# Substitutions in a minibinder against a viral winged helix-turn-helix transcription repressor

Target repressor: MSNNELQLTDLEQQVLEAFCELYCDFVINKGDPVPRRHIKGRCNLSNYKILKALKSLREKGLVKLVREYYEGDLEEEAFMMIGYRPTDKLEATELYKTIEKEVEKEIKEHFKLQ

Starting minibinder: MSIEELIKRLKKIKEKFKKLKEYLKEKKHEEGFNASMEISSDIRELEKILNKIEEDDPRFLKLESGLGKVKNSFRQFLYNYLK

Predicted structure:
Amino acid sequence: MSNNELQLTDLEQQVLEAFCELYCDFVINKGDPVPRRHIKGRCNLSNYKILKALKSLREKGLVKLVREYYEGDLEEEAFMMIGYRPTDKLEATELYKTIEKEVEKEIKEHFKLQ
Amino acid sequence: MSIEELIKRLKKIKEKFKKLKEYLKEKKHEEGFNASMEISSDIRELEKILNKIEEDDPRFLKLESGLGKVKNSFRQFLYNYLK
Repeated sequence: MSNNELQLTDLEQQVLEAFCELYCDFVINKGDPVPRRHIKGRCNLSNYKILKALKSLREKGLVKLVREYYEGDLEEEAFMMIGYRPTDKLEATELYKTIEKEVEKEIKEHFKLQ
Repeated sequence: MSIEELIKRLKKIKEKFKKLKEYLKEKKHEEGFNASMEISSDIRELEKILNKIEEDDPRFLKLESGLGKVKNSFRQFLYNYLK
């Protein structure tokens, strides 16, 4: 993997990979920003360590924290989603492209099993 | 980019979603996968455009809401299909 290219700590690498896997899975991620709680479900790390890694990844320009408003299924329901999206810098990396292809391959295999 | 063009993009996504359902009903799995990837890409691209708009024009807010509904329906459909 290209973690040496990005100068990432082991902690940052684990969090970033979990984030990329979650974001690139268009079946599970409904096009939403990835909230920290979803990253925690995929990493065996404390909330503190995940937040510290995400802060560092933001400072490195790899992820961005966003607040996005969505309507629910009912017309008057609104919901604010707080979470992370990749930056253009991250999307251009070999790390992101590799994970994207791996996730797409897994999804394609699921379609074949139906 | 004009709001009329963004509306056309949303309509195109809806038409691709209808085609996706037809492909999968006919068990055309490769076509279904390819259509799913196109729809996902089209949604993400339209989201990026809408997120850059800083105007408080109600037409953009309504379009963002419509995209959100299509996005939710698409991914609920895929989740249930691949479950």

The binder's second and third helices covered a hydrophobic patch formed by target Phe26, Val27, Ile107 and Phe111, bordered by charged residues such as Lys30, Asp32 and Glu104. All structures and binding effects here are model predictions, and experiments might show otherwise.

Each variant was compared with the parent sequence, the best design at that point. Substituted residues belong to the binder, and their contact partners to the target.

## The hydrophobic patch and its border

The first variant changed histidine 29 to glycine, asparagine 34 to aspartate, methionine 37 to lysine and arginine 75 to threonine. His29 had touched Phe111 and Gln114, Met37 had met Phe26 and Glu104, and Arg75 had hydrogen-bonded to the target backbone; Asn34 had no stable partner. Predicted binding was essentially unchanged, and the parent stayed. Lys37 gained a salt bridge with Glu104, perhaps offsetting hydrogen bonds lost at positions 29 and 75.

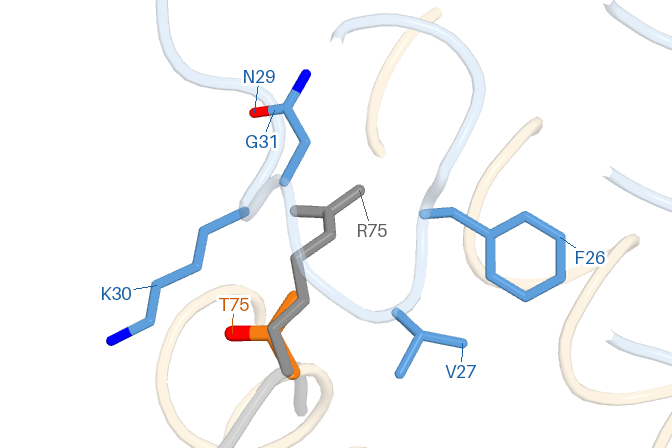
Arginine 75 (gray) to threonine (orange), with target residues including Phe26 and Lys30 (blue). Each close-up shows one of several predicted models, with close polar atoms joined by dashes; only those that persist from model to model count as bonds in the text.

Leucine 82 to glutamate altered a third-helix residue nestled against Val27, His110, Phe111 and Gln114. It was expected to weaken the complex greatly. No reliable binding arrangement emerged, probably because burying a charge among nonpolar side chains is costly.

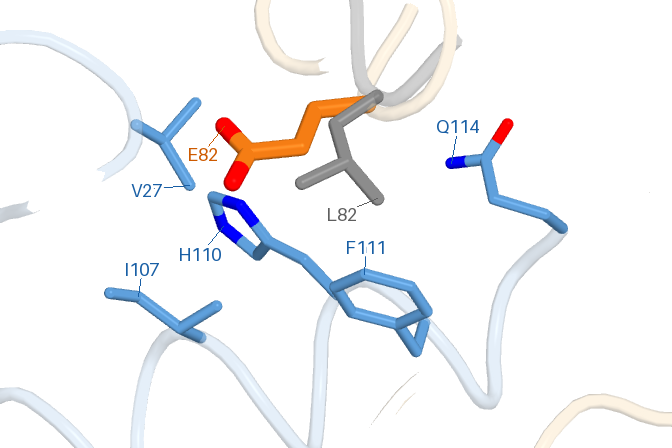
Leucine 82 to glutamate, overlaid on the parent pose near target Val27 and Phe111.

Next came leucine 24 to aspartate, phenylalanine 33 to leucine, arginine 75 to lysine and leucine 78 to tyrosine. Leu24, Phe33 and Leu78 had covered the patch, with Arg75 against Lys30. Predicted affinity fell sharply. The binder could not be placed confidently; a carboxylate beside target Phe111 was one possible cause.

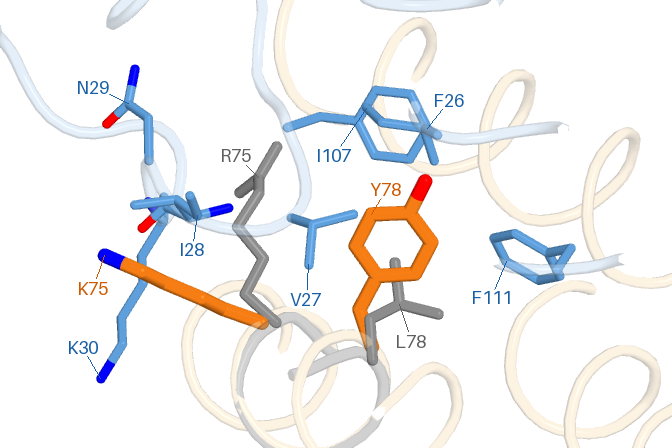
Arginine 75 to lysine and leucine 78 to tyrosine, overlaid on the parent pose near target Phe26 and Lys30.

Along the second helix, phenylalanine 33 to tyrosine accompanied arginine 44 to glutamate, glutamate 47 to tyrosine and lysine 48 to phenylalanine. The originals had, respectively, contacted the patch, bonded to Tyr23's backbone, grazed Gly31 and paired with Glu91. The set hurt predicted binding. The geometry was uncertain, but removing two positive partners or adding a hydroxyl at the patch may have contributed.

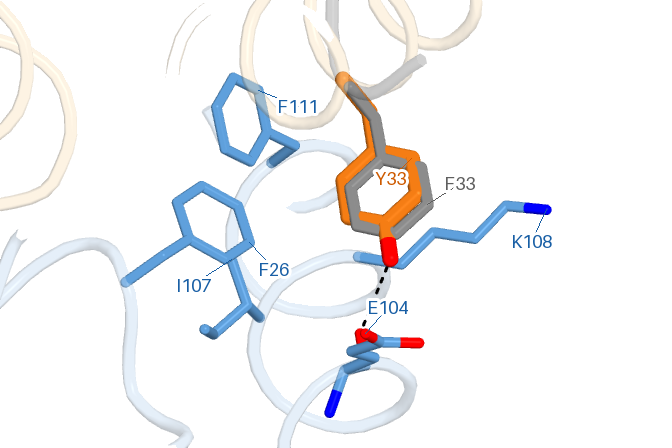
Phenylalanine 33 to tyrosine, with target Ile107, Lys108 and Phe111.

## The polar flank and neighboring helix faces

Serine 40 to asparagine, asparagine 51 to arginine and serine 65 to glutamine changed residues that touched Phe26, Glu68 (faintly) and Glu71, respectively. They were expected to strengthen the complex and were carried forward. Asn40 stayed on Phe26, while Gln65 only brushed Glu71. Arg51 formed a salt bridge with Glu68, a plausible source of the gain despite target Arg85 nearby.

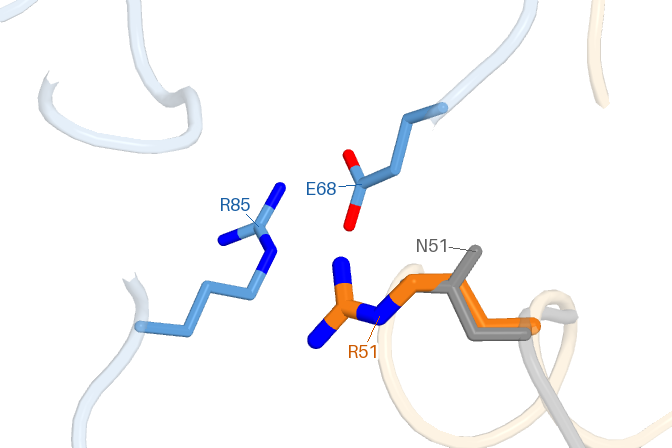
Asparagine 51 to arginine, with target Glu68 and Arg85.

Glutamate 30 to arginine was combined with leucine 78 to aspartate and tyrosine 79 to leucine. Glu30 had paired with Lys108, Leu78 had rested on Phe26 and Val27, and Tyr79 had made only glancing contact. Predicted affinity dropped steeply, leaving no dependable pose. Repulsion from target Lys108 and charge on the patch were both likely liabilities.

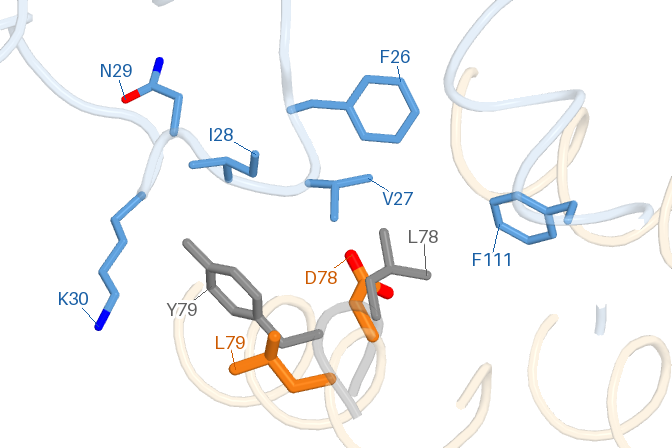
Leucine 78 to aspartate and tyrosine 79 to leucine, overlaid on the parent pose near target Phe26 and Val27.

Another variant changed histidine 29 to glutamate, phenylalanine 33 to asparagine, serine 36 to isoleucine and tyrosine 79 to isoleucine. His29 and Phe33 had shared Phe111, Ser36 had met Phe26, and Tyr79 had grazed Val27. The combination badly hurt modelled binding. Placement was unresolved, possibly because the polar replacements covered target Phe111 poorly.

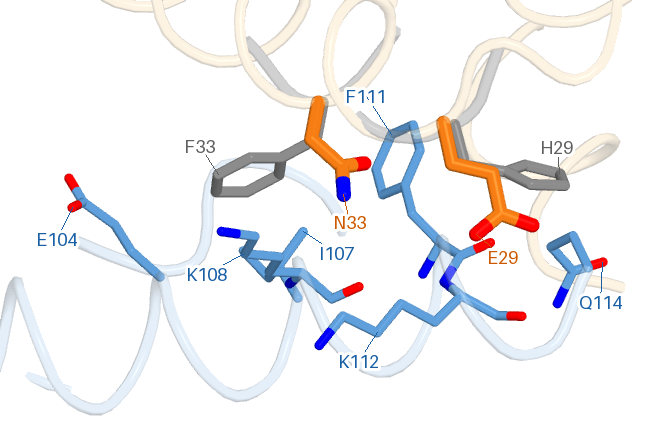
Phenylalanine 33 to asparagine and histidine 29 to glutamate, overlaid on the parent pose near target Ile107 and Phe111.

Phenylalanine 33 to leucine, arginine 51 to aspartate and arginine 75 to histidine followed. Phe33 had spanned Glu104, Ile107, Lys108 and Phe111, Arg51 had paired with Glu68, and Arg75 had bonded to the Phe26 and Lys30 backbones. The complex was expected to weaken greatly. Leu33 reached only Lys108 and Phe111, Asp51 lost the salt bridge, and His75 kept only the Phe26 hydrogen bond. These losses apparently outweighed polar contacts gained elsewhere.

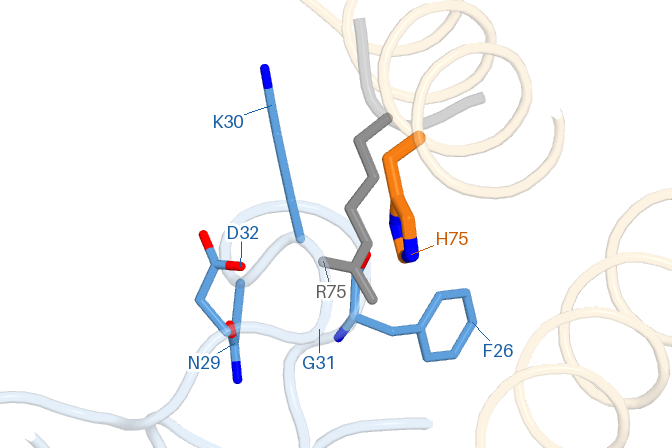
Arginine 75 to histidine, with target Phe26 and Lys30.

Glutamate 30 to arginine was then joined by arginine 44 to lysine, glutamate 47 to methionine and arginine 51 to histidine. Glu30 and Arg51 had formed salt bridges, Arg44 had held Tyr23, and Glu47 had lain near Asp32. Predicted affinity went far down. No trustworthy structure resulted, though disrupting both bridges could explain the decline.

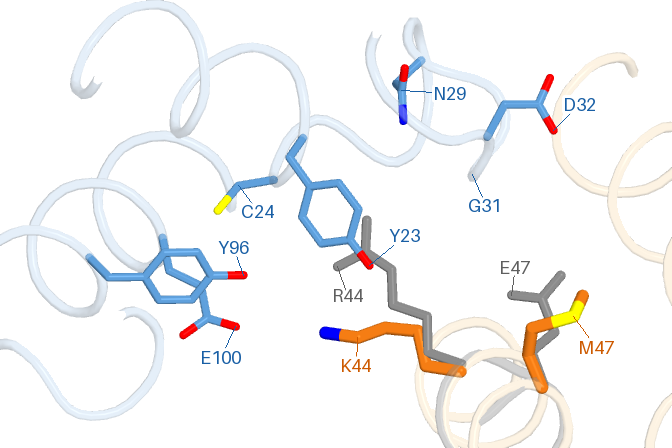
Arginine 44 to lysine and glutamate 47 to methionine, with target Tyr23 and Asp32.

Arginine 44 to valine, glutamine 65 to tyrosine and leucine 78 to methionine altered residues lying on Tyr23, near Glu71, and on Phe26 and Val27, respectively. They hurt predicted binding severely. Val44 lost Tyr23, and Met78 moved to Lys30 and Phe111. A new hydrogen bond from Tyr65 to Asp73's backbone seemingly could not compensate.

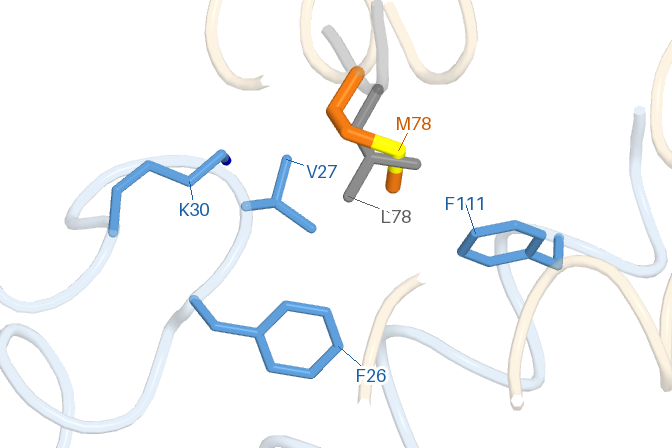
Leucine 78 to methionine, with target Phe26, Val27, Lys30 and Phe111.

## Outlying positions and the surface around target Phe26

Lysine 12 to serine changed a first-helix residue with no persistent target contact. It was expected to strengthen the complex and entered the parent sequence. Ser12 also lacked a partner, so contacts did not explain the gain.

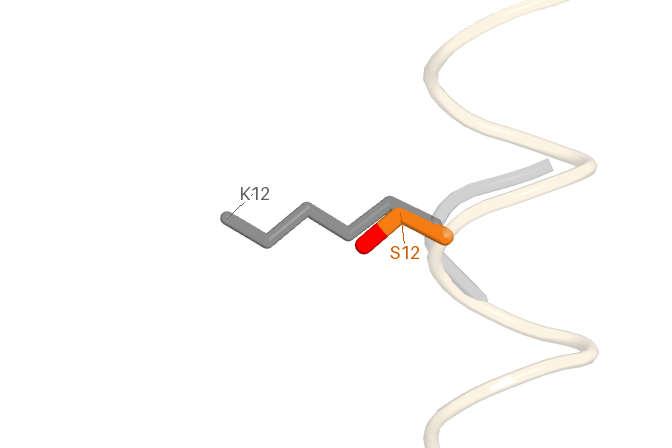
Lysine 12 to serine, with no target residue close enough to draw.

Methionine 37 to isoleucine came with leucine 61 to lysine and glutamate 64 to glycine. Only Met37 had engaged the target, at Phe26 and Glu104. Predicted affinity rose, and all three were kept. Their contacts were unchanged; the less flexible isoleucine may have packed better, but its effect was not isolated.

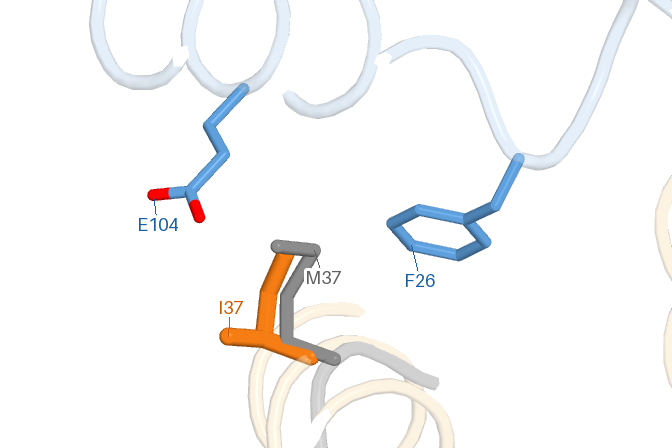
Methionine 37 to isoleucine, with target Phe26 and Glu104.

The next variant changed arginine 44 to tyrosine, arginine 51 to phenylalanine, arginine 75 to isoleucine and leucine 82 to glutamine. In this parent, Arg44 and Arg75 both paired with Asp32, Arg51 lay against Arg85, and Leu82 covered the patch. Modelled binding suffered heavily, with no clear docking arrangement. Losing both charge pairing and nonpolar packing was a likely reason.

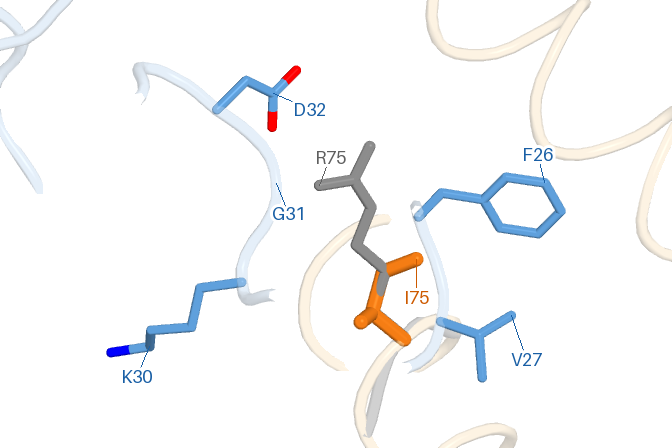
Arginine 75 to isoleucine, overlaid on the parent pose near target Lys30 and Asp32.

Leucine 24 to valine, phenylalanine 33 to isoleucine, serine 36 to leucine and leucine 82 to phenylalanine all affected neighbors of target Phe111, Ser36 being a marginal one. A much weaker complex was predicted. The binder shifted: Leu36 met Phe26 and Phe111, Ile33 lost Glu104 and Ile107, and binder Arg44 lost its Asp32 bridge. Shape therefore appeared to matter as well as hydrophobicity.

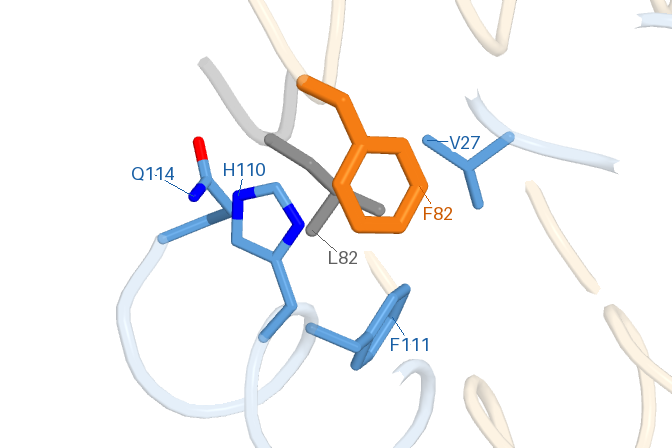
Leucine 82 to phenylalanine, with target Val27, His110 and Phe111.

## The charged rim and helix ends

Leucine 6 to proline, glutamate 30 to aspartate and arginine 75 to isoleucine were tested together. Only Arg75 had held steady contacts, with Phe26, Lys30 and Asp32. Predicted affinity fell sharply. Ile75 retained only packing against Lys30, and Pro6, although away from the target, may have disrupted the first helix.

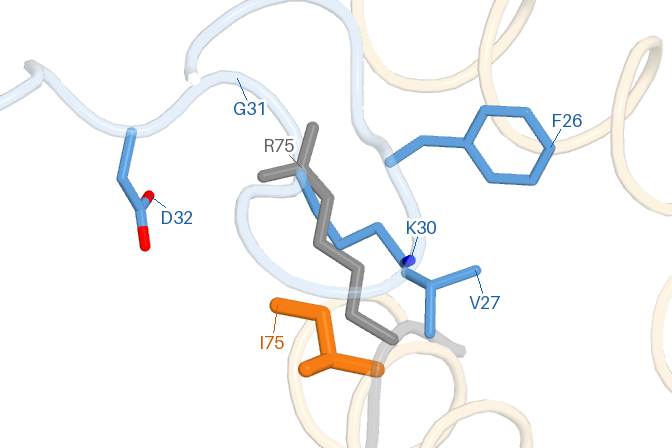
Arginine 75 to isoleucine, with target Phe26, Lys30 and Asp32.

Arginine 75 to isoleucine recurred with isoleucine 37 to lysine and glutamate 38 to lysine. Ile37 had touched Phe26 and Glu104, whereas Glu38 had no partner. The set hurt predicted binding. Lys37 paired with Glu104, but binder positions 44, 48 and 75 lost salt bridges, which probably cost more. Threonine 75 had been tolerated earlier, when the parent's Arg75 had no Asp32 bridge to lose.

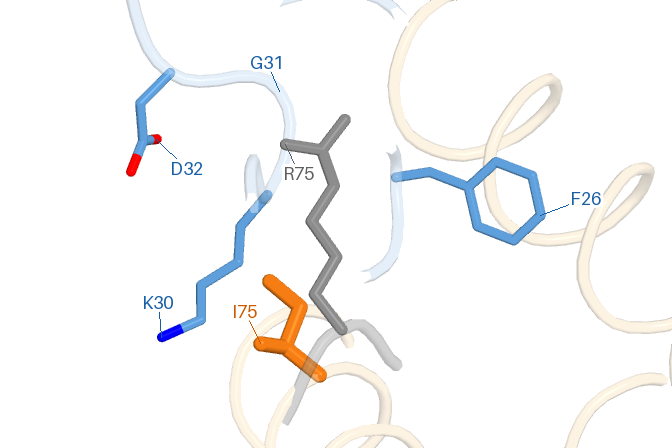
Arginine 75 to isoleucine, with target Lys30, Gly31 and Asp32.

Isoleucine 37 to lysine was also combined with histidine 29 to alanine, leucine 67 to valine and glycine 68 to alanine. His29 had rested on Phe111 and Gln114; Leu67 and Gly68 had no lasting contacts. The substitutions were expected to strengthen the complex and were adopted. In a shifted pose, Lys37 paired with Glu104, Ala29 met Phe111 and Lys112, and Ala68 reached Gly72 and Asp73. Together these may have outweighed salt bridges lost by binder Arg44 and Lys48.

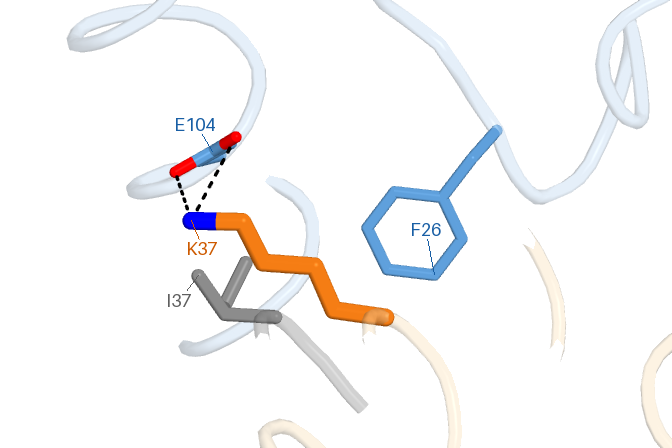
Isoleucine 37 to lysine, with target Phe26 and Glu104.

Lysine 27 to glutamate and lysine 69 to histidine accompanied leucine 82 to asparagine. The lysines had skimmed Gln114 and Asp73, while Leu82 had contacted Val27, His110 and Phe111. Predicted affinity went down. Asn82 kept those neighbors and hydrogen-bonded to His110, which perhaps did not repay burying a polar amide.

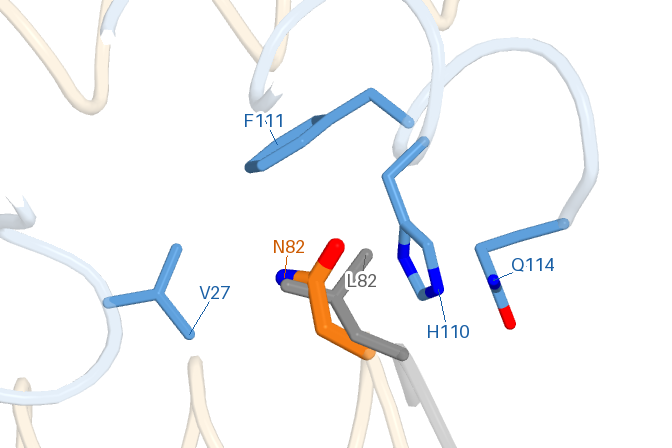
Leucine 82 to asparagine, with target Val27, His110 and Phe111.

## The whole interface

The best design, predicted to bind far better than the start, carried Ser12, Ala29, Lys37, Asn40, Arg51, Lys61, Gly64, Gln65, Val67 and Ala68.

Final sequence: MSIEELIKRLKSIKEKFKKLKEYLKEKKAEEGFNASKEINSDIRELEKILRKIEEDDPRFKKLGQGVAKVKNSFRQFLYNYLK

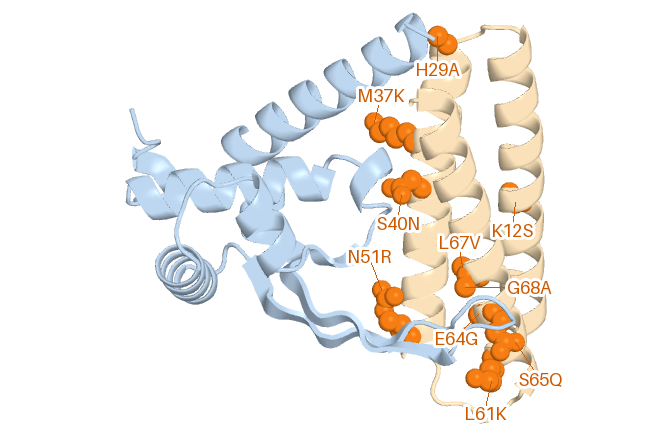
The final complex, with the target pale blue, the binder pale orange and side chains differing from the start as orange spheres.

The predictions favored a closely fitted nonpolar center over target Phe26, Val27 and Phe111, with phenylalanine at binder position 33 and leucines at 24, 78 and 82. Around it they favored complementary charges: binder Glu30, Lys37, Arg51 and Lys61 faced target Lys108, Glu104, Glu68 and Glu71, respectively, and binder Lys71 and Arg75 shared target Asp32. Binder Arg44 held target Tyr23, and small alanines suited positions 29 and 68.

They disfavored charged or polar replacements in the center, reshaping it with other hydrophobic residues, and stripping several rim arginines at once. Among these interface preferences, only leucine over glutamate at position 82 was tested alone; the rest were inferred from combined substitutions and modelled contacts.